# A nanobody against an EAL domain-containing protein

The target is an EAL domain-containing protein from Pseudomonadota.

Target sequence: MSMAFQPIVDNAKHQIYAYEALVRGPKEEPAGFILNQINDRNRYFFDQAARVTAIRLAAELGLSSSDCQTMLSINFMPNAIYNPKTCIRATIEAAKLYHFDLNRLIFEVAEAEKIVDRNHLMNIIDVYRYHGFTIAL

Starting nanobody, numbered sequentially rather than by an antibody scheme: QVQLVESGGGLVQSGDSLRLSCTASGRISSYFRMGWYRQAPGKRRELVADILVFGNATYADSVKGRFTISRDNTKDTVYLQMNSLKPEDTAVYYCNAISADDGRMYWGKGTQVTVSS

Modelled complex:
Amino acid sequence: MSMAFQPIVDNAKHQIYAYEALVRGPKEEPAGFILNQINDRNRYFFDQAARVTAIRLAAELGLSSSDCQTMLSINFMPNAIYNPKTCIRATIEAAKLYHFDLNRLIFEVAEAEKIVDRNHLMNIIDVYRYHGFTIAL
Amino acid sequence: QVQLVESGGGLVQSGDSLRLSCTASGRISSYFRMGWYRQAPGKRRELVADILVFGNATYADSVKGRFTISRDNTKDTVYLQMNSLKPEDTAVYYCNAISADDGRMYWGKGTQVTVSS
Repeated sequence: MSMAFQPIVDNAKHQIYAYEALVRGPKEEPAGFILNQINDRNRYFFDQAARVTAIRLAAELGLSSSDCQTMLSINFMPNAIYNPKTCIRATIEAAKLYHFDLNRLIFEVAEAEKIVDRNHLMNIIDVYRYHGFTIAL
Repeated sequence: QVQLVESGGGLVQSGDSLRLSCTASGRISSYFRMGWYRQAPGKRRELVADILVFGNATYADSVKGRFTISRDNTKDTVYLQMNSLKPEDTAVYYCNAISADDGRMYWGKGTQVTVSS
């Protein structure tokens, strides 16, 4: 698994607002190469591993610098998450380890994800915002 | 619960090689990331190398080309092969991991590496 980083531009300011982390295969294969391997048994593990990978690779590109205010957007799978408090621990540890400010992380619901339980999604949003993360729907 | 145990440290001469091992205690578990840090006297703990669950490895600039991190998924073991050792590599080396079981960070107690000139 690797990541490609796509700029998100603030058109009003003509500035890069964020980079979106897009999953790739180990040889830069398209996202479908990876996503086709996800099932109910590995969905949670894959979602968490993708977050840790995105943070580490973004830090390698210099996005974790304290001089940088650009956001990092990470796609996530709400349906993979049973306990939102537990699921953010690995993300918090990775951000701490690579010196990535939690306030610069955006979690975006993956476009293909069908929301099954709206109350569960709202609980995820509340937990993530409490820890300083931004949620994009 | 989970303990990380380092081994393979010691006293060696400049130019020598050492191989460090880090093993999780007795449990079969998965890790999102495992790595090596070091701390020399009077310095902050610094990253040496780490490896992600899918095989991406990262190295500090000071060790690139000399050190190699690898992971044995069948034994929950991470290795650090240290070649062309220099006196400035002298430090306590710590293993750490982000556990896939609970998302928590675990640290080993460290192993001393001393490189004499």

All structures and binding outcomes here are computed by a model, not measured.

## The contacts around target Phe45 and Ala90

Trial 1 swaps the binder's phenylalanine 32 to arginine, aspartate 102 to tyrosine and arginine 104 to lysine. Phe32, in CDR1, lies among target Phe45, Gln48, Ala49, Val52 and Ala90. In CDR3, Asp102 makes a backbone hydrogen bond with target Arg89, and Arg104 rests against that same, like-charged residue.

Predicted binding is greatly reduced, so the starting design remains the baseline, the best design so far. No reliable pose emerges. Placing a charge in Phe32's largely nonpolar surroundings is a plausible cause, though the other swaps may contribute.

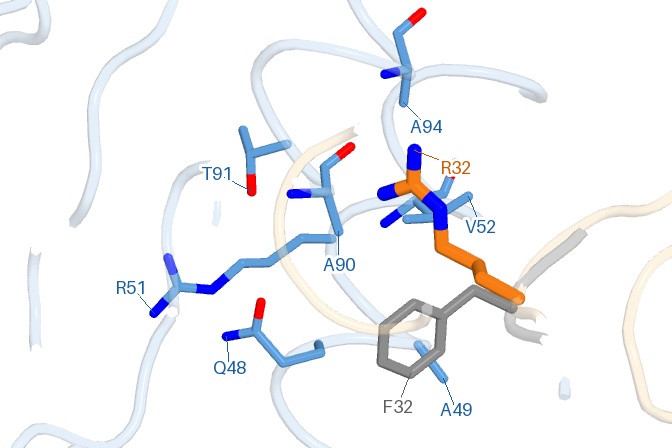
Phenylalanine 32 to arginine, overlaid on the baseline pose near target Ala49 and Val52, with the old side chain gray, the new orange and the target blue. Each close-up shows one of several predicted models, with close polar atoms joined by dashes; the text counts only contacts that most of the models share.

Trial 2 swaps methionine 105 to phenylalanine in CDR3, where the methionine leans on target Glu93 and Leu97. The variant underperforms in silico. The ring meets target Ala90, Glu93 and Ala94, and the binder moves. Its Tyr37 gains a hydrogen bond to target Tyr98, but its Arg33 leaves target Leu97 and Tyr98, and its Asp50 loses a salt bridge with target Arg56. In this background, the losses seem to outweigh the gains.

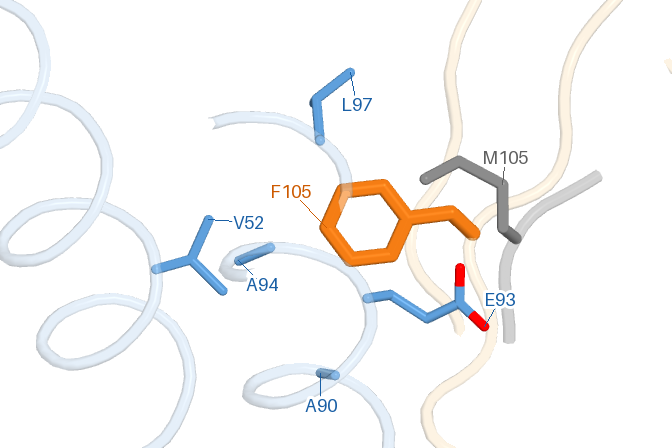
Methionine 105 to phenylalanine, beside target Ala90, Glu93, Ala94 and Leu97.

Trial 3 swaps serine 30 to histidine, phenylalanine 32 to glutamine and alanine 57 to glycine. Unlike the well-surrounded Phe32, Ser30 only grazes target Phe45, and Ala57 in CDR2 has no lasting partner. The model finds binding much less likely and cannot place the binder confidently. Glutamine, although uncharged, may be a poor substitute for the ring's broad nonpolar surface.

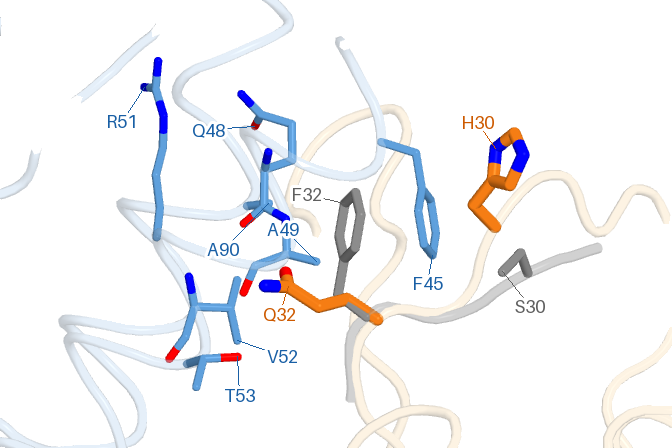
Phenylalanine 32 to glutamine and serine 30 to histidine, overlaid near target Phe45 and Val52.

Trial 4 swaps phenylalanine 32 to glutamate and, in CDR2, aspartate 50 to glutamate and leucine 52 to proline. Asp50 pairs with target Arg56 and hydrogen-bonds to Tyr98, while Leu52 touches target Thr53 and Arg56. This is expected to be a far weaker binder, with no dependable pose. A buried charge at 32, an altered salt bridge or proline's backbone restriction could each be responsible.

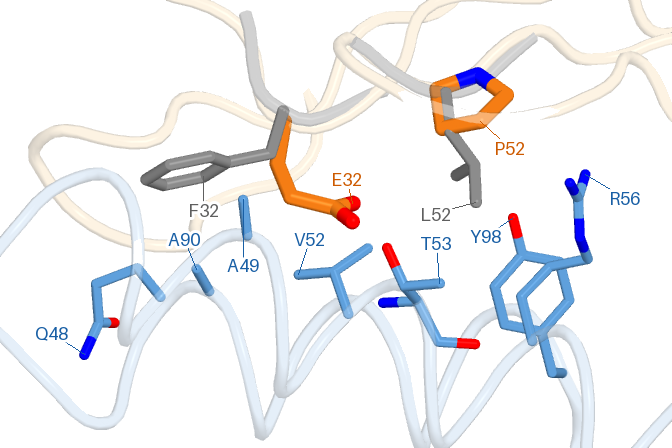
Phenylalanine 32 to glutamate and leucine 52 to proline, overlaid near target Val52, Thr53 and Arg56.

## The target helix from Thr86 to Tyr98

Trial 5 swaps arginine 33 to lysine, asparagine 56 to glycine and aspartate 102 to threonine. Arg33, in CDR1, touches target Leu97 and hydrogen-bonds to Tyr98. Binder Asn56 brushes target Met1, and Asp102 has its backbone bond with target Arg89. Predicted binding is sharply reduced, and the pose is uncertain. Keeping a positive charge at 33 does not preserve the interface here, but the cause is unresolved.

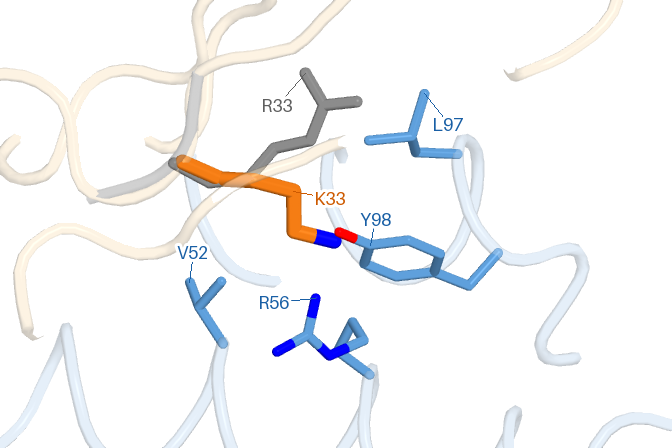
Arginine 33 to lysine, overlaid near target Leu97 and Tyr98.

Trial 6 swaps arginine 33 to leucine, leucine 52 to tryptophan and isoleucine 98 to methionine. Arg33 faces target Leu97 and Tyr98, Leu52 faces target Thr53 and Arg56, and Ile98 in CDR3 covers target Ala90, Glu93 and Ala94. The variant underperforms badly in silico. Without a trustworthy pose, crowding by tryptophan is only one possible explanation.

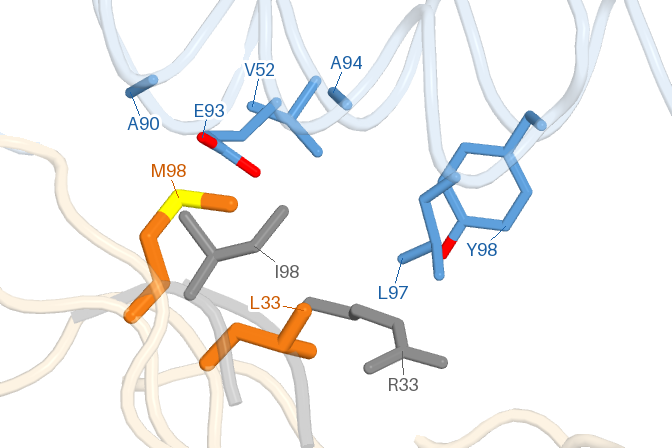
Isoleucine 98 to methionine and arginine 33 to leucine, with target Val52, Ala94 and Tyr98.

Trial 7 swaps phenylalanine 54 to valine, isoleucine 98 to valine and arginine 104 to tyrosine. Phe54, in CDR2, contacts target Met1, Phe45 and Ala49, while the other two line the helix at target Ala90 and Arg89. Binding is much less likely, by the model, and no pose is secure. Two smaller side chains may leave nonpolar surface poorly covered.

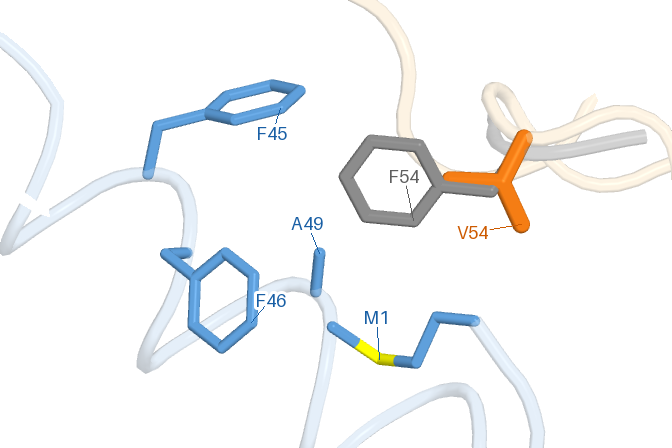
Phenylalanine 54 to valine, overlaid near target Met1, Phe45 and Ala49.

Trial 8 swaps leucine 52 to phenylalanine, isoleucine 98 to phenylalanine and aspartate 102 to asparagine, residues whose target partners include Arg56, Ala90 and Arg89 respectively. A far weaker binder is expected, and its placement is unclear. The rigid rings may not fit where branched side chains do.

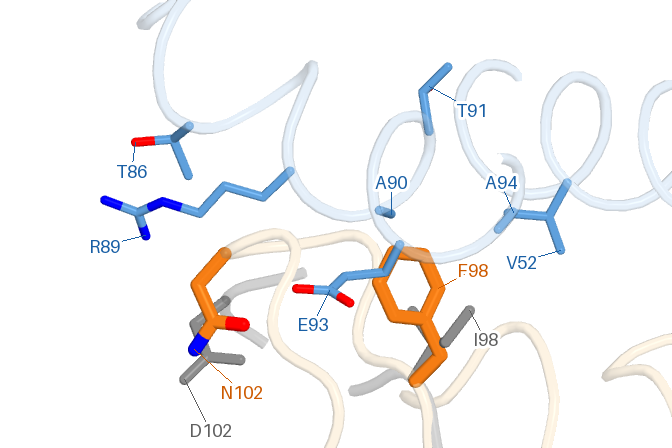
Isoleucine 98 to phenylalanine and aspartate 102 to asparagine, overlaid near target Arg89 and Ala90.

Trial 9 swaps arginine 33 to glutamate, alanine 57 to threonine and glycine 103 to asparagine. Arg33 bonds to target Tyr98, Ala57 has no steady partner, and Gly103 in CDR3 shares a main-chain hydrogen bond with target Ala90. Predicted binding is greatly reduced, with no convincing pose. An acid at 33 may be unfavorable, but its effect cannot be separated from the others.

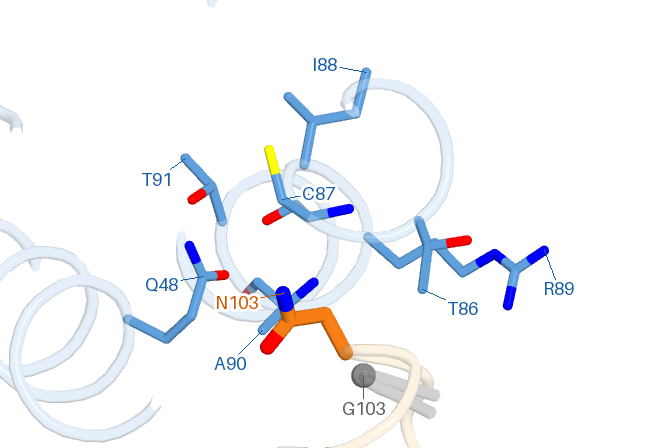
Glycine 103 to asparagine, overlaid near target Thr86 and Ala90.

Trial 10 swaps arginine 33 to methionine, glycine 103 to asparagine and methionine 105 to phenylalanine. Between them, the old residues contact target Ala90, Glu93, Leu97 and Tyr98. The variant far outperforms the baseline in silico and replaces it.

The binder settles differently, with Met33 against target Ala49 and Val52. Asn103 keeps the main-chain bond, touches target Thr86 and hydrogen-bonds to target Tyr44. Phe105 covers target Val52, Ala90, Glu93 and Ala94 and makes a backbone bond with Glu93. In the framework, binder Tyr37, Arg44 and Leu47 gain contacts with target Tyr98, His99 and Arg56 respectively.

Phe105 alone is unfavorable in trial 2, and Asn103 does not rescue trial 9, so the gain appears to depend on the combination. Methionine may suit a shifted pose in which arginine loses its partners.

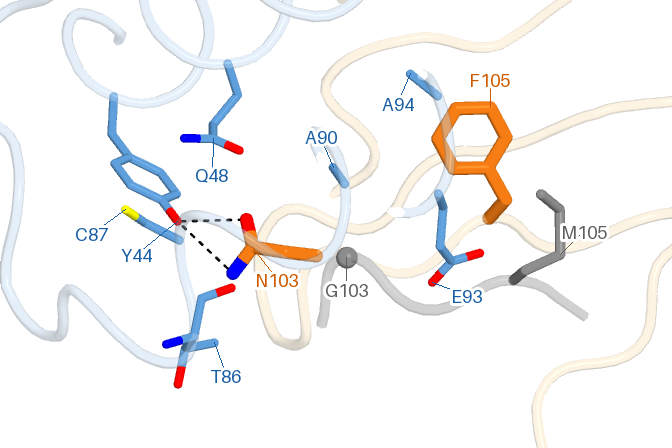
Glycine 103 to asparagine and methionine 105 to phenylalanine, with target Tyr44, Thr86, Ala90 and Glu93.

## CDR2 and the flanks of CDR3

Trial 11 swaps leucine 52 to isoleucine, asparagine 56 to lysine and alanine 57 to isoleucine. In the new baseline, Leu52 touches target Met1, Asn56 rests on target Pro26, and Ala57 skims that proline. Binding is much less likely, by the model. Ile52 still meets target Met1, Lys56 moves there too, and Ile57 finds no steady partner. Losing target Pro26 may matter, but these modest changes do not explain so large a drop.

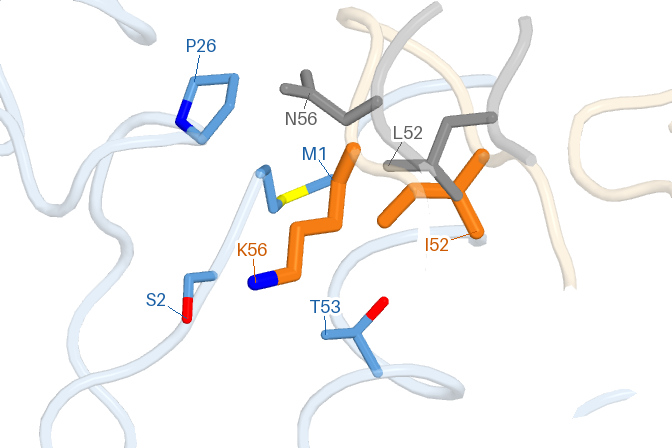
Asparagine 56 to lysine and leucine 52 to isoleucine near target Met1 and Pro26, with the old binder overlaid on the new pose.

Trial 12 swaps valine 53 to tyrosine, isoleucine 98 to leucine and phenylalanine 105 to leucine. Val53 touches target Phe45, Ile98 now touches target Val52, and Phe105 spans target Val52, Ala90, Glu93 and Ala94. Predicted binding is reduced.

Tyr53 stays on target Phe45 and Leu98 adds target Ala90 and Glu93, but Leu105 reaches only target Glu93 and Leu97. The pose moves, undoing the framework contacts with target Tyr98 and His99. The ring at 105 may help hold the baseline's orientation.

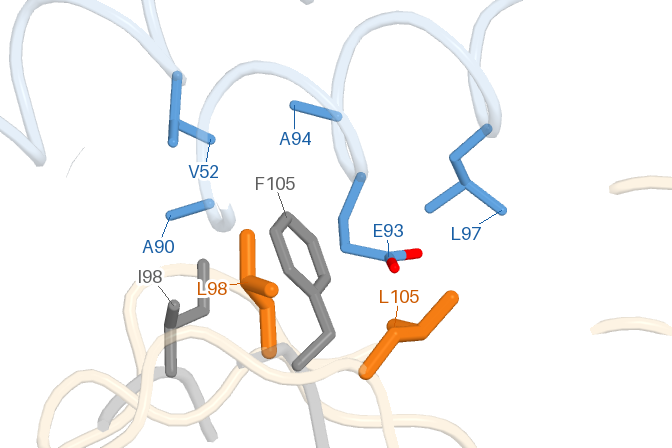
Phenylalanine 105 to leucine and isoleucine 98 to leucine, with target Val52, Glu93 and Leu97.

Trial 13 swaps only arginine 104 to tyrosine. The arginine lies against target Arg89, bringing two positive charges together. The variant is expected to be a weaker binder. Tyr104 keeps that contact, but neighboring Phe105 loses its backbone bond with target Glu93. Removing an apparent repulsion may cost more in loop geometry than it returns.

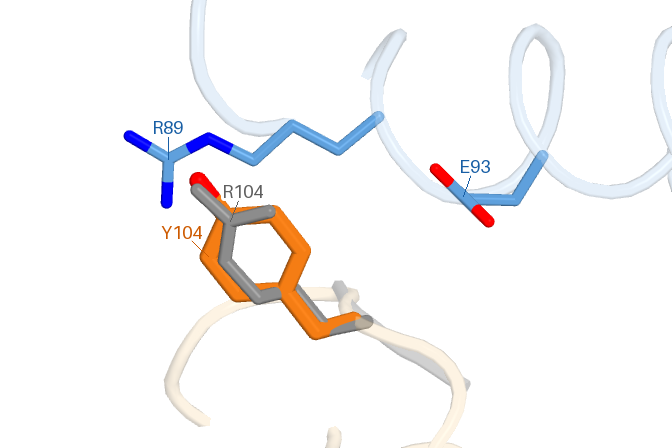
Arginine 104 to tyrosine, beside target Arg89 and Glu93.

## The aromatic patch at target Tyr44, Phe45 and Phe46

Trial 14 swaps only valine 53 to phenylalanine, at the CDR2 contact with target Phe45. Predicted binding is improved, and the variant becomes the baseline. Phe53 keeps the same partner, while binder Phe54 lets go of target Phe46. The likely benefit is fuller packing, since a ring offers an aromatic neighbor more surface than valine does.

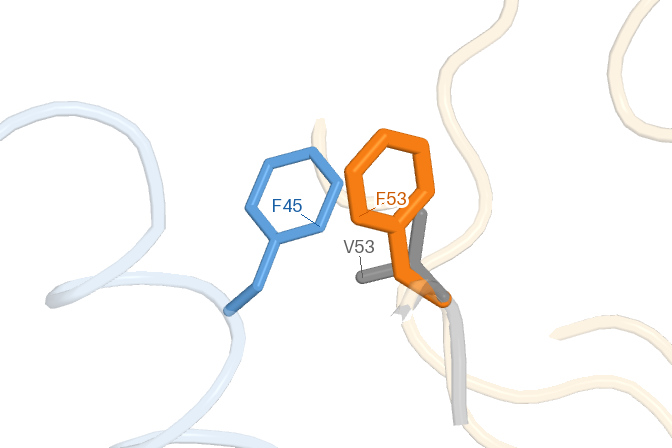
Valine 53 to phenylalanine, beside target Phe45.

Trial 15 swaps serine 29 to aspartate and tyrosine 31 to phenylalanine in CDR1, and alanine 100 to glycine in CDR3. Ser29 has no stable contact, Tyr31 grazes target Phe45, and Ala100 packs against it. The variant is more likely to bind, by the model, and all three swaps are carried forward.

The new residues only brush the target, but binder Phe53 gains target Phe46 and binder Phe54 gains target Ile34. The benefit may be indirect, letting CDR2 settle, and no single swap can be credited.

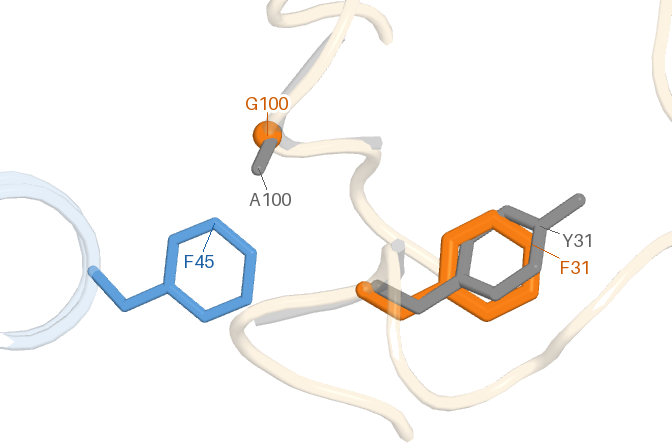
Alanine 100 to glycine and tyrosine 31 to phenylalanine, around target Phe45.

Trial 16 swaps methionine 33 to leucine, phenylalanine 53 to valine and asparagine 103 to aspartate. Met33 touches target Ala49, and Phe53 covers target Asn42, Phe45 and Phe46. Asn103 hydrogen-bonds to target Tyr44 and to the backbone of Thr86 and Ala90. The variant underperforms by a wide margin in silico.

Leu33 scarcely reaches target Val52, and Val53 keeps only target Phe45. Asp103 gains a bond to target Gln48 but loses the one to Thr86, plausibly because a carboxylate cannot donate a hydrogen bond as an amide can. All three swaps may contribute.

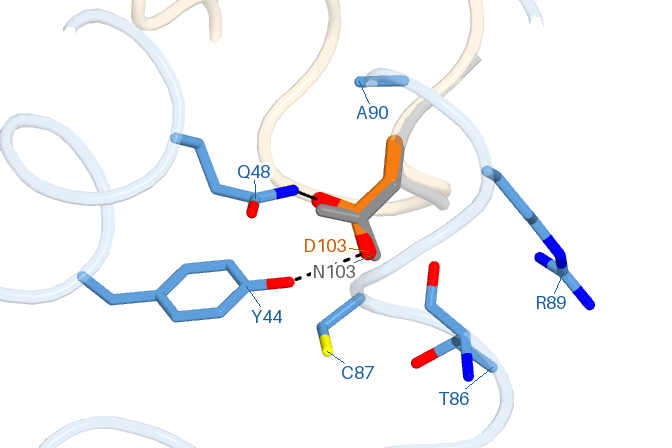
Asparagine 103 to aspartate, with target Tyr44, Gln48 and Thr86.

## The target's arginines and the interface rim

Trial 17 swaps aspartate 50 to glycine, isoleucine 98 to leucine and arginine 104 to tyrosine. Asp50 forms the salt bridge with target Arg56, and the others touch target Val52 and Arg89. Predicted binding is greatly reduced, and no reliable pose remains. Removing the salt bridge is a reasonable suspect, although both other swaps also appear in variants predicted to be weaker.

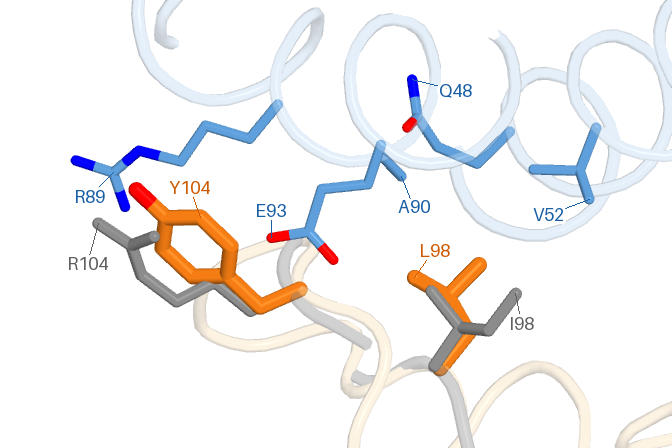
Arginine 104 to tyrosine and isoleucine 98 to leucine, overlaid near target Val52 and Arg89.

Trial 18 swaps serine 30 to aspartate, phenylalanine 54 to aspartate and asparagine 56 to serine. Ser30 skims target Phe45, Phe54 rests on target Ile34 and Gln37, and Asn56 meets target Pro26. Predicted binding is essentially unchanged, and the baseline stays.

Asp54 and Ser56 make only glancing contacts, while Asp30 packs against target Phe45. Binder Met33 and Leu52 gain target Val52 and Ala49 respectively. Either the lost rim contacts matter little, or the gains offset them.

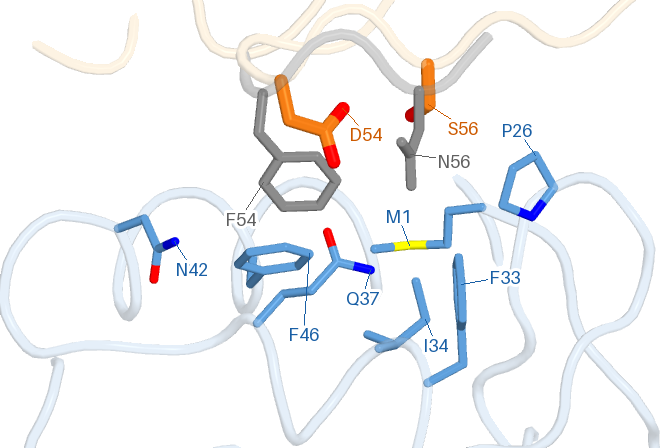
Asparagine 56 to serine and phenylalanine 54 to aspartate, with target Pro26, Ile34 and Gln37.

## The whole interface

The best design comes from trial 15 and carries Asp29, Phe31, Met33, Phe53, Gly100, Asn103 and Phe105. It is expected to be a far stronger binder than the starting nanobody, and its interface is confidently modelled.

Final sequence: QVQLVESGGGLVQSGDSLRLSCTASGRIDSFFMMGWYRQAPGKRRELVADILFFGNATYADSVKGRFTISRDNTKDTVYLQMNSLKPEDTAVYYCNAISGDDNRFYWGKGTQVTVSS

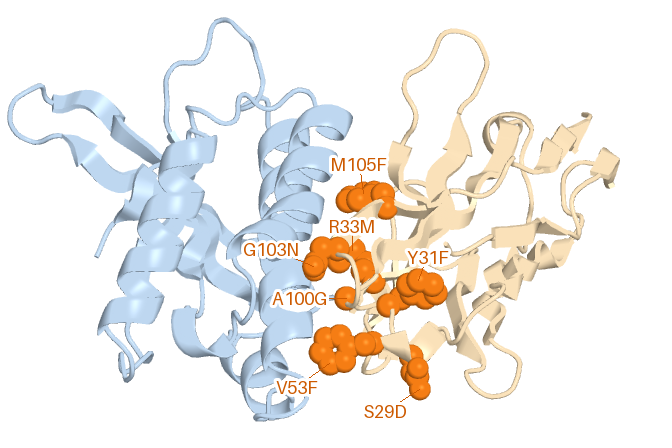
The final complex, with the target pale blue, the binder pale orange and side chains that differ from the start as orange spheres.

The predictions favor a binder that covers the target's helices with nonpolar side chains. Binder Phe32 sits among target Phe45, Gln48, Ala49 and Val52, Phe53 meets target Phe45 and Phe46, and Ile98 touches target Val52. Three more positions are favored as a set: a flexible methionine at 33, an amide at 103 that bonds to target Tyr44 and Thr86, and a ring at 105 over target Ala90, Glu93 and Ala94.

Around this core, the predictions favor keeping an aspartate at 50 opposite target Arg56, and arginine at 104 despite the nearby target Arg89. The framework also takes part, at target Leu97, Tyr98 and His99, while binder positions 30, 54 and 56 tolerate small polar residues in one combination.

The model disfavors variants with polar or charged residues at 32, proline or large rings at 52, a replacement for isoleucine at 98, or an acid at 103. Each of these warnings comes from combined swaps, so it is less certain than the preferences for Phe53 and Arg104, which are tested alone.